# Side-chain preferences of a minibinder against a DUF1963 protein

The surface that this 86-residue minibinder covers on its target, a DUF1963 domain-containing protein from Paenibacillaceae, combines an acidic loop with a helical patch bearing tryptophan, isoleucine and lysine side chains. All structures and outcomes here reflect a computational view of that interface, and none comes from an experiment.

Target sequence: MNTRTLYEIHRNTKWREASMSEANSIYVSPATLDDIKQLINESGLGPYWDVLKPYFEPGVFLTPELVDEDTISIGRSKIGGKPDVPSCFTWPYWRDTPMSFIAQINLNELPMTSINPNYPGEGLLYFFYVYDSDIWYEDDFEYDQYSNGRVFYVSNISILERANPPEELRDDQVFQSCNVSFNIELTIPDSDYIIENKLLNDDEEAIKQYWSQFKPTFRDKHSLGIGFRFLGHMDALQFGGYAESETLLFQADSYDEIGMEWDLSGLLYFFIEKKDFSNLFFEKVMTSRVGT

Starting binder: SQEELRESIEEKYEEEKQALEDKFEELKKERKGEISLEKLEDRVKEKGWGHPPPSLLELYKETGSIDDAFSLFQDLKKIRANYRFF

Predicted starting complex, target first:
Amino acid sequence: MNTRTLYEIHRNTKWREASMSEANSIYVSPATLDDIKQLINESGLGPYWDVLKPYFEPGVFLTPELVDEDTISIGRSKIGGKPDVPSCFTWPYWRDTPMSFIAQINLNELPMTSINPNYPGEGLLYFFYVYDSDIWYEDDFEYDQYSNGRVFYVSNISILERANPPEELRDDQVFQSCNVSFNIELTIPDSDYIIENKLLNDDEEAIKQYWSQFKPTFRDKHSLGIGFRFLGHMDALQFGGYAESETLLFQADSYDEIGMEWDLSGLLYFFIEKKDFSNLFFEKVMTSRVGT
Amino acid sequence: SQEELRESIEEKYEEEKQALEDKFEELKKERKGEISLEKLEDRVKEKGWGHPPPSLLELYKETGSIDDAFSLFQDLKKIRANYRFF
Repeated sequence: MNTRTLYEIHRNTKWREASMSEANSIYVSPATLDDIKQLINESGLGPYWDVLKPYFEPGVFLTPELVDEDTISIGRSKIGGKPDVPSCFTWPYWRDTPMSFIAQINLNELPMTSINPNYPGEGLLYFFYVYDSDIWYEDDFEYDQYSNGRVFYVSNISILERANPPEELRDDQVFQSCNVSFNIELTIPDSDYIIENKLLNDDEEAIKQYWSQFKPTFRDKHSLGIGFRFLGHMDALQFGGYAESETLLFQADSYDEIGMEWDLSGLLYFFIEKKDFSNLFFEKVMTSRVGT
Repeated sequence: SQEELRESIEEKYEEEKQALEDKFEELKKERKGEISLEKLEDRVKEKGWGHPPPSLLELYKETGSIDDAFSLFQDLKKIRANYRFF
């Protein structure tokens, strides 16, 4: 068993086994840019620091805690439960199939100016996806990545109500509600991202040092592990490349306590063009579901 | 080399995945019981969970044993943790 596997087991188990939950609170990431610079230099990547530095991006790690939904104030960030929406809200469908509500994120609860001043700093984002494993593996669903999930945005959060899901959603397609706490962390791009965007050009030795030395060491020392994340870089499972014009908007983990599982203990990603997020345009959000 | 490292990781992943598949097939052959979704729901509630994850439910349906299903489910999560790509 190589060193990477041991790092991943230790790190993931440690964070996921923590029994403590926190109210929606904000923490500074444990890694600074100086910490990352030191690791870059130790990995033999020093000549590439100026090229790589802009791609070490802050993200928001979300820690869910299963609670009674009536303890969560209307409009606060949460995973599962019912969406808190204005009266004009129409529940999203893929064709004739209703989507499941996954999460809402209230941007007013986050230091968005510190995270990225080009992104909106207020309002509520909602994340929906079809949660039906009988449909997932059909080609007309699986490859319909701009339509099989949906993101909504509401700027005026003064008049919201909890919306009941459509009656045709089964109990296992409606997740129990979780309170969330936030941790801000710097995130690093996957090796596939580095390669696809030519951040190290075709320097094969540098690419090797990135994935064999830098990335495992960073994950061991400075990563909160795999989980729910808003912004930052994806946790890569089967692939990790996407265009630098895009950003991860939201990543949903498989969370045993509410029966939320993507393929086989995998992840669900929402990607958006950076300019679309800055312009509050959410009609071209791409979804991707991966398993272990 | 980079290729040798990737091949070694992939080989270990495939070995552990195959061992788990063999364990699953052996457990399917050894036991079948009457499925009680209520018992599974009770077991996950005792852990503080809301609903069984779909893969846990499938493992229970295939093995007929809640304990075997949980054992297999935890082995799957360990493989996820060990070999999720960087």

At the start, the binder's first helix and terminal Phe86 lie against target Trp211. Its central loop and helices 3 and 4 meet the target's acidic stretch, which includes Asp253, Asp256, Glu257 and Glu261. Each round edits the incumbent, the best design so far, and is compared with it.

## Helices 3 and 4

In round 1, Pro54Tyr ranks lower than the starting design. Binder Pro54 rests against target Glu261, whereas the tyrosine variant cannot be placed reliably. A compact, rigid ring may suit the beginning of helix 3 better than a bulky aromatic one, and proline stays.

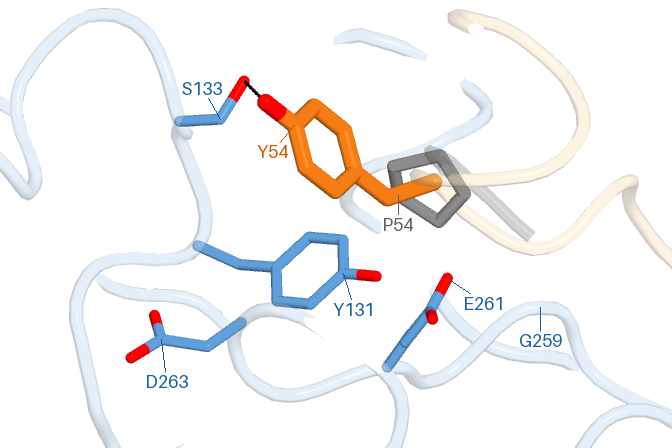
Pro54Tyr near target Tyr131 and Glu261, with the old side chain gray, the new one orange and target residues blue. Each close-up shows one of several predicted models, with close polar atoms joined by dashes; only those that persist from model to model count as bonds in the text.

Round 2, Ala81Met, leaves the ranking essentially unchanged. Binder Ala81 only grazes target Glu8, so it probably has little to lose, although the methionine variant's pose is too uncertain to confirm this. The edit is not carried forward.

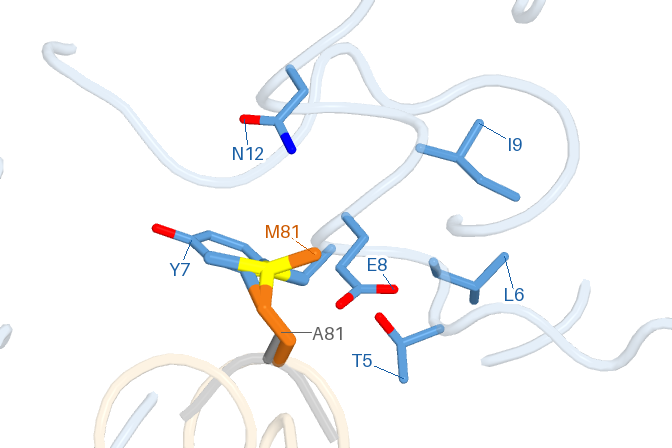
Ala81Met with target Thr5, Glu8 and Asn12.

## Helix 1 and the target's helical patch

Gln2Ala, in round 3, outperforms the starting design in silico and becomes the incumbent. Glutamine lies against target Lys208 and Trp211, while alanine only brushes target Ile195, Glu204 and Ile207. The binder shifts, and its Arg6 gains a salt bridge to target Asp192, while its Gly50 and Phe85 backbones gain hydrogen bonds to target Gln176 and Lys215, respectively. The small side chain plausibly helps by letting other residues settle.

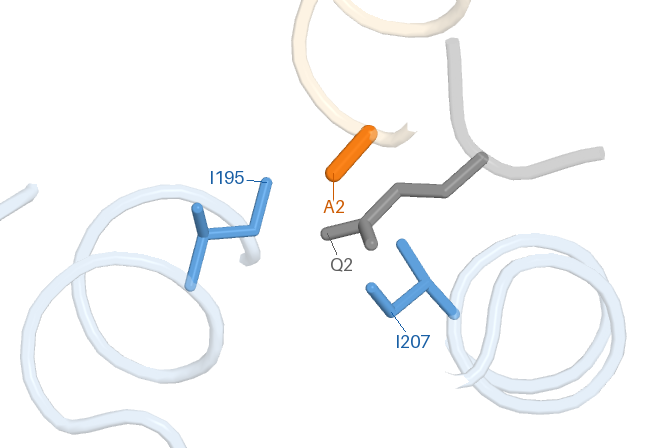
Gln2Ala near target Ile195 and Ile207, with the old binder laid onto the new pose.

Round 4 pairs Arg6Lys with Leu59Tyr, and the modelled interaction gets stronger. Lysine keeps arginine's salt bridge to target Asp192 and also nestles against that residue. Binder Tyr59 lightly touches target Leu264, where leucine has no lasting contact. As the pose shifts, binder Lys17 reaches target Thr292, while binder Gly50 loses its bond to target Gln176 and binder His51 its hold on target Asp171. Both edits are kept, though their contributions cannot be separated.

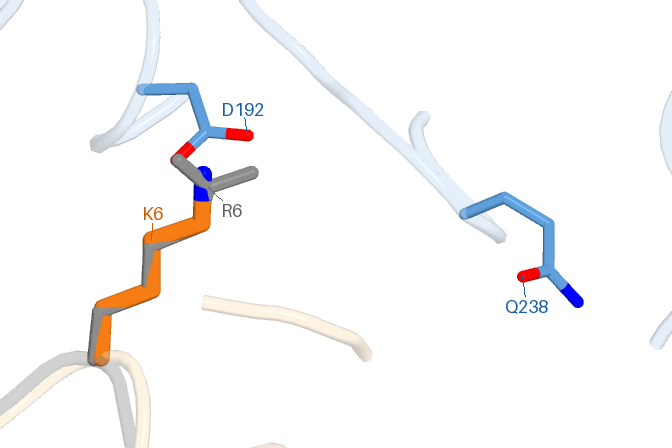
Arg6Lys with target Asp192 and Gln238.

## Around the target's acidic stretch

With Ser55Val and Arg84Lys, round 5 ranks far lower, and both edits are dropped. In the incumbent, Ser55 hydrogen-bonds to target Glu261 through both backbone and side chain, and Arg84 forms a salt bridge with target Asp190 while sitting near the like charge of target Lys215. The variant has no dependable pose. Valine's lack of a hydroxyl is a plausible cause, but lysine's shorter reach could also matter.

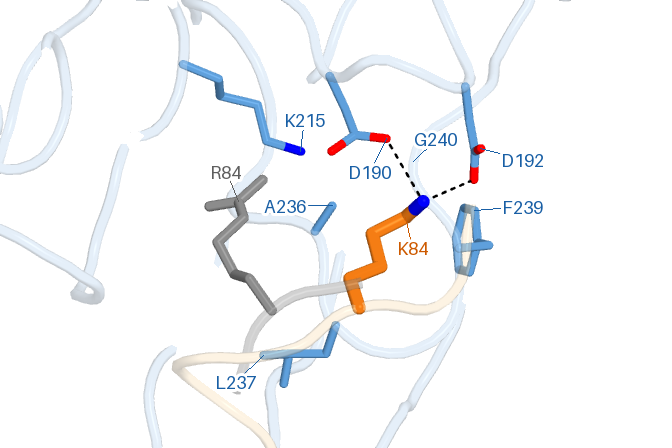
Arg84Lys with target Asp190, Asp192 and Lys215.

In round 6, Pro53Asp is predicted to be severely damaging and is set aside. Binder Pro53 fits against target Asp256 and Glu261, and without it the binder's placement is uncertain. Losing proline's ring may loosen the loop, and a carboxylate beside these acidic residues could add repulsion.

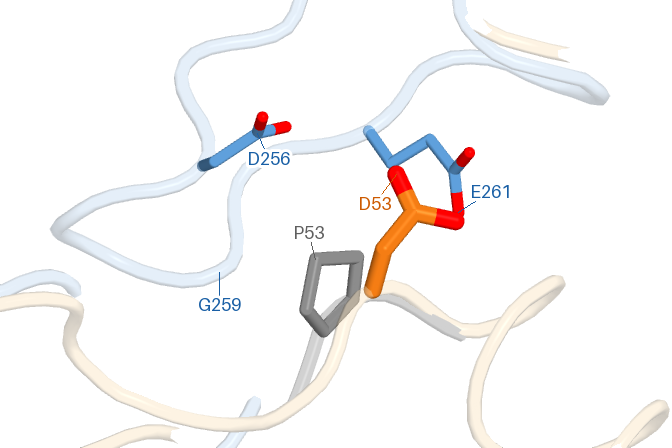
Pro53Asp laid onto the earlier pose, near target Asp256, Gly259 and Glu261.

Round 7, Trp49Arg, underperforms by a wide margin in silico, so tryptophan remains. Binder Trp49 lies along target Asp256 and Glu257, while the arginine variant yields no clear arrangement. A positive charge might seem suited to these neighbours, but the result suggests that the broad, flat indole matters more.

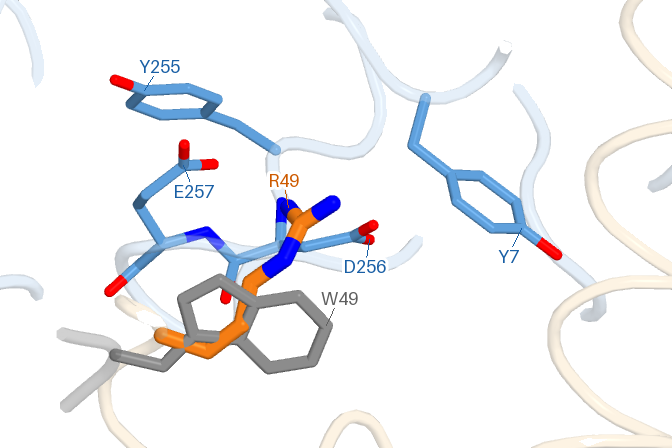
Trp49Arg laid onto the earlier pose, near target Tyr255, Asp256 and Glu257.

Lys78Leu and Arg80Lys come together in round 8, and the modelled interaction gets much weaker. Binder Lys78 has no stable partner on the target. Binder Arg80, however, forms a salt bridge with target Asp253, hydrogen-bonds to the target Ser265 backbone and presses against target Ile226, Leu237 and Thr292. Losing its branched guanidinium group is the likelier cause, though the edits are combined and the variant's pose is unresolved. Neither is kept.

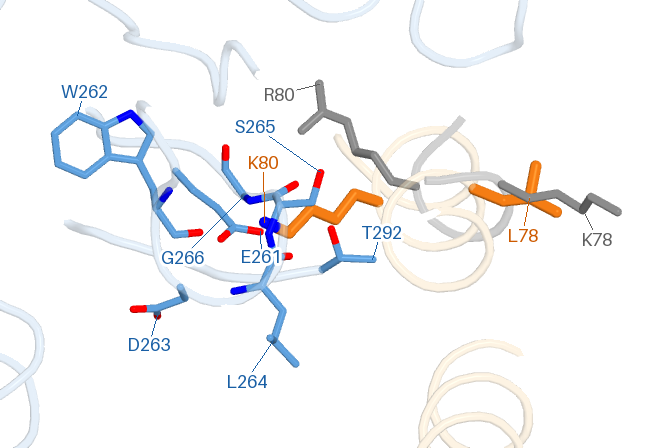
Arg80Lys and Lys78Leu laid onto the earlier pose, with target Leu264, Ser265 and Thr292.

Round 9 combines Phe73His with Lys77His and ranks far below the incumbent, which stands. Binder Phe73 leans on target Asp256, while binder Lys77 forms a salt bridge with that aspartate and a hydrogen bond with target Ser265. The variant cannot be positioned with confidence. Histidine is smaller and more polar than phenylalanine and, unlike lysine, mostly uncharged, so either edit could be responsible.

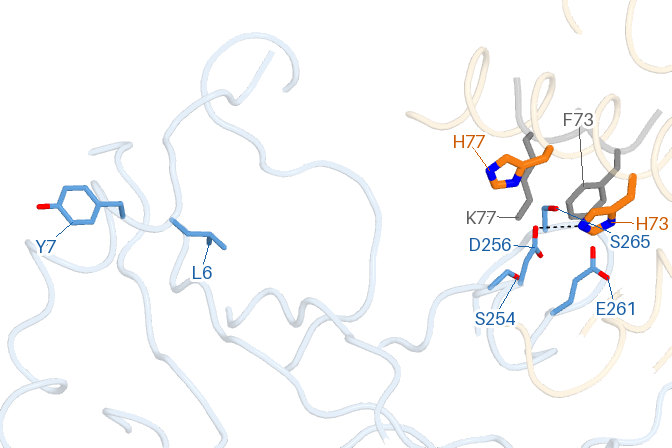
Lys77His and Phe73His with target Ser254, Asp256 and Ser265.

In round 10, Lys17Leu with Pro53Asn is predicted to be highly damaging, and the pair is discarded. The incumbent's Lys17 meets target Thr292 and its Pro53 meets target Asp256 and Glu261, but the variant's contacts are uncertain. Since neutral asparagine also accompanies a large drop, proline's shape may matter apart from any charge effect, although Lys17Leu could contribute.

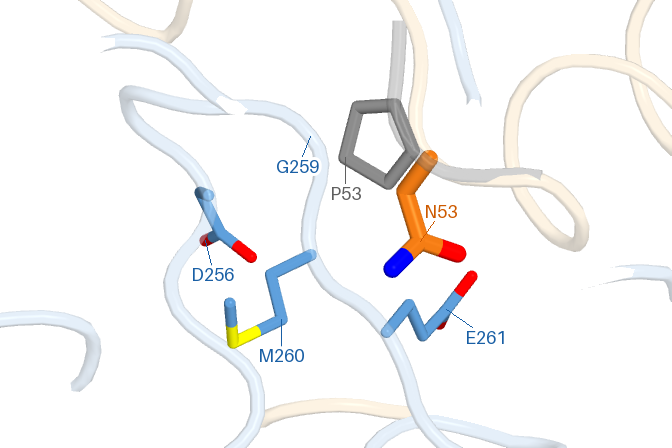
Pro53Asn laid onto the earlier pose, near target Asp256, Met260 and Glu261.

## The binder's central loop

His51Arg, in round 11, is predicted to be advantageous and joins the incumbent. Histidine only skims target Asp171, Asp172, Asp256 and Gly259, whereas arginine hydrogen-bonds to the backbones of target Asp171 and Val174. Its length probably brings its donor groups within reach of those carbonyls. Elsewhere, binder Arg84 and Phe85 gain backbone hydrogen bonds to target Trp211, and Arg84 no longer sits close to target Lys215, although binder Pro53 loses contact with target Glu261.

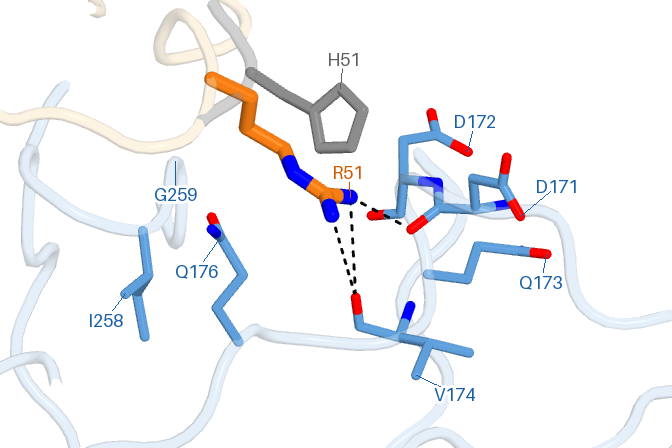
His51Arg with target Asp171, Asp172 and Val174.

## The binder's tail and helix 4

Round 12 makes Phe86Pro, and the modelled interaction weakens sharply. Binder Phe86 nestles among target Ser191, Ile195, Ile207 and Trp211, and its backbone hydrogen-bonds to target Ser191 and Lys215. Proline retains only the Trp211 contact, and the neighbouring Phe85 loses its bond to that residue. Proline is probably too small for this largely hydrophobic patch, and it has no backbone NH to donate. Phenylalanine stays.

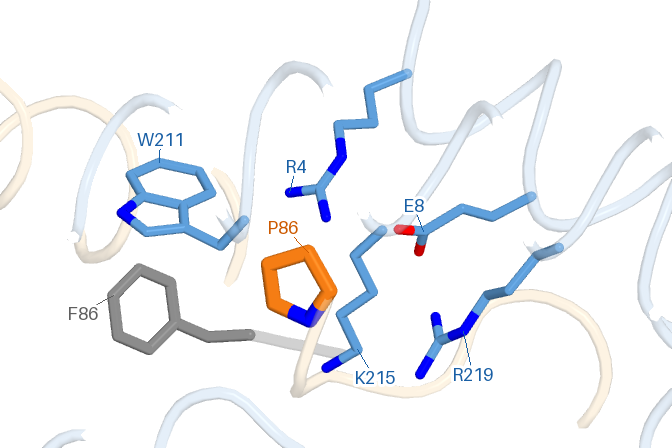
Phe86Pro near target Trp211, Lys215 and Arg219, with the old binder laid onto the new pose.

Phe73Gln and Phe86Tyr, in round 13, greatly underperform in silico and are not retained. Binder Gln73 replaces phenylalanine's packing against target Asp256 with a hydrogen bond. Binder Tyr86 loses the terminal hydrogen bonds and close packing, merely grazing target Trp211 and Pro216. The pose shifts, adding helix 1 contacts with target Lys208 and Trp211 but costing contacts at binder Ile79, Arg84 and Phe85. Tyrosine's hydroxyl may fit the patch poorly, though neither edit is isolated.

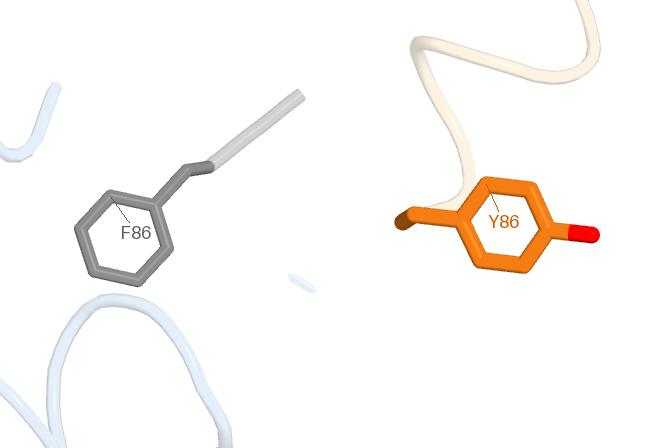
Phe86Tyr, with the old binder laid onto the new pose and no target residue close enough to be drawn.

In round 14, Ala81Glu is predicted to be tolerated, ranking about level with the incumbent, which keeps alanine. Neither side chain steadily touches the target, consistent with the neutral result for methionine. Binder Arg51 loses its bond to target Val174, and binder Phe86 its contact with target Ile207, without evident cost.

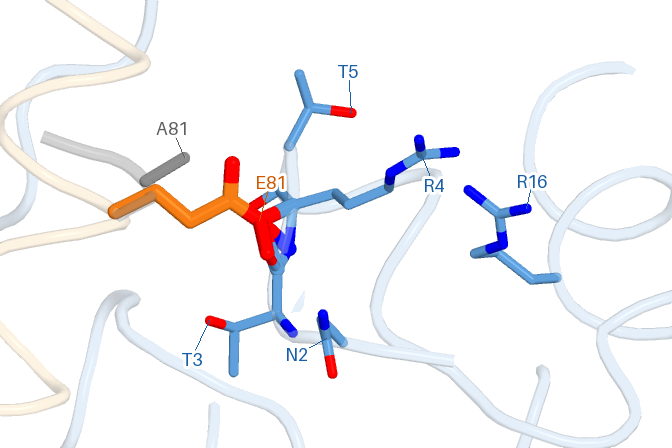
Ala81Glu with target Arg4, Thr5 and Arg16.

Round 15, Arg80Trp, ranks far lower, and arginine is retained. Binder Arg80 pairs with target Asp253, bonds to the target Ser265 backbone and lies against target Ile226 and Thr292, whereas the variant has no trustworthy pose. Together with round 8, this suggests that neither bulk nor positive charge alone replaces arginine's combination of reach, charge and hydrogen bonding.

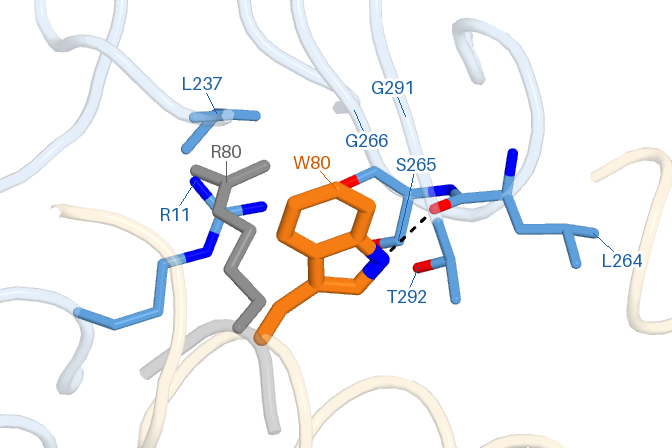
Arg80Trp with target Leu237, Ser265 and Thr292.

## The whole interface

The best design is that of round 11, carrying Gln2Ala, Arg6Lys, His51Arg and Leu59Tyr. It ranks far higher than the start, and its interface is predicted with confidence.

Best binder: SAEELKESIEEKYEEEKQALEDKFEELKKERKGEISLEKLEDRVKEKGWGRPPPSLLEYYKETGSIDDAFSLFQDLKKIRANYRFF

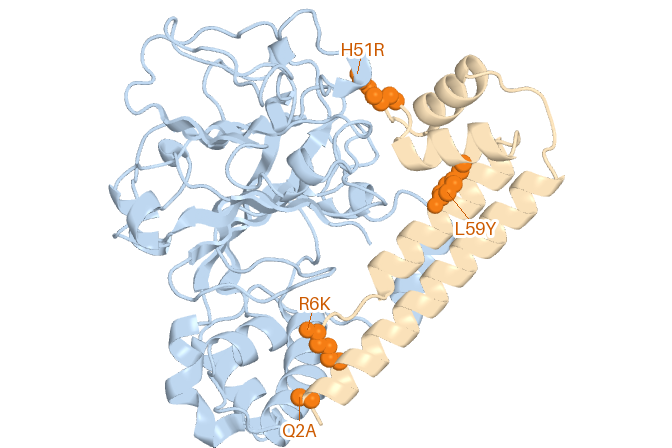
The whole final complex, with the target pale blue, the binder pale orange and side chains that differ from the start as orange spheres.

Along the target's acidic stretch, the predictions favor shape as well as charge. The binder does best with a broad aromatic at position 49, compact prolines at 53 and 54, and arginine at 80 facing target Asp253. Another arginine, at 51, reaches the target backbone at Asp171 and Val174. The binder's Ser55 hydroxyl, Phe73 ring and Lys77 charge also appear worth keeping, though that evidence comes from paired edits.

At the helical patch, the predictions favor a small residue at binder position 2 and phenylalanine at 86, with the tail's backbone available for hydrogen bonds and a positive side chain at 6 facing target Asp192. Binder position 81 accepts both replacements tried. The edits to avoid are those that disturb the prolines, replace Arg80 or the terminal phenylalanine, or trade Trp49's packing for a charge that merely looks complementary.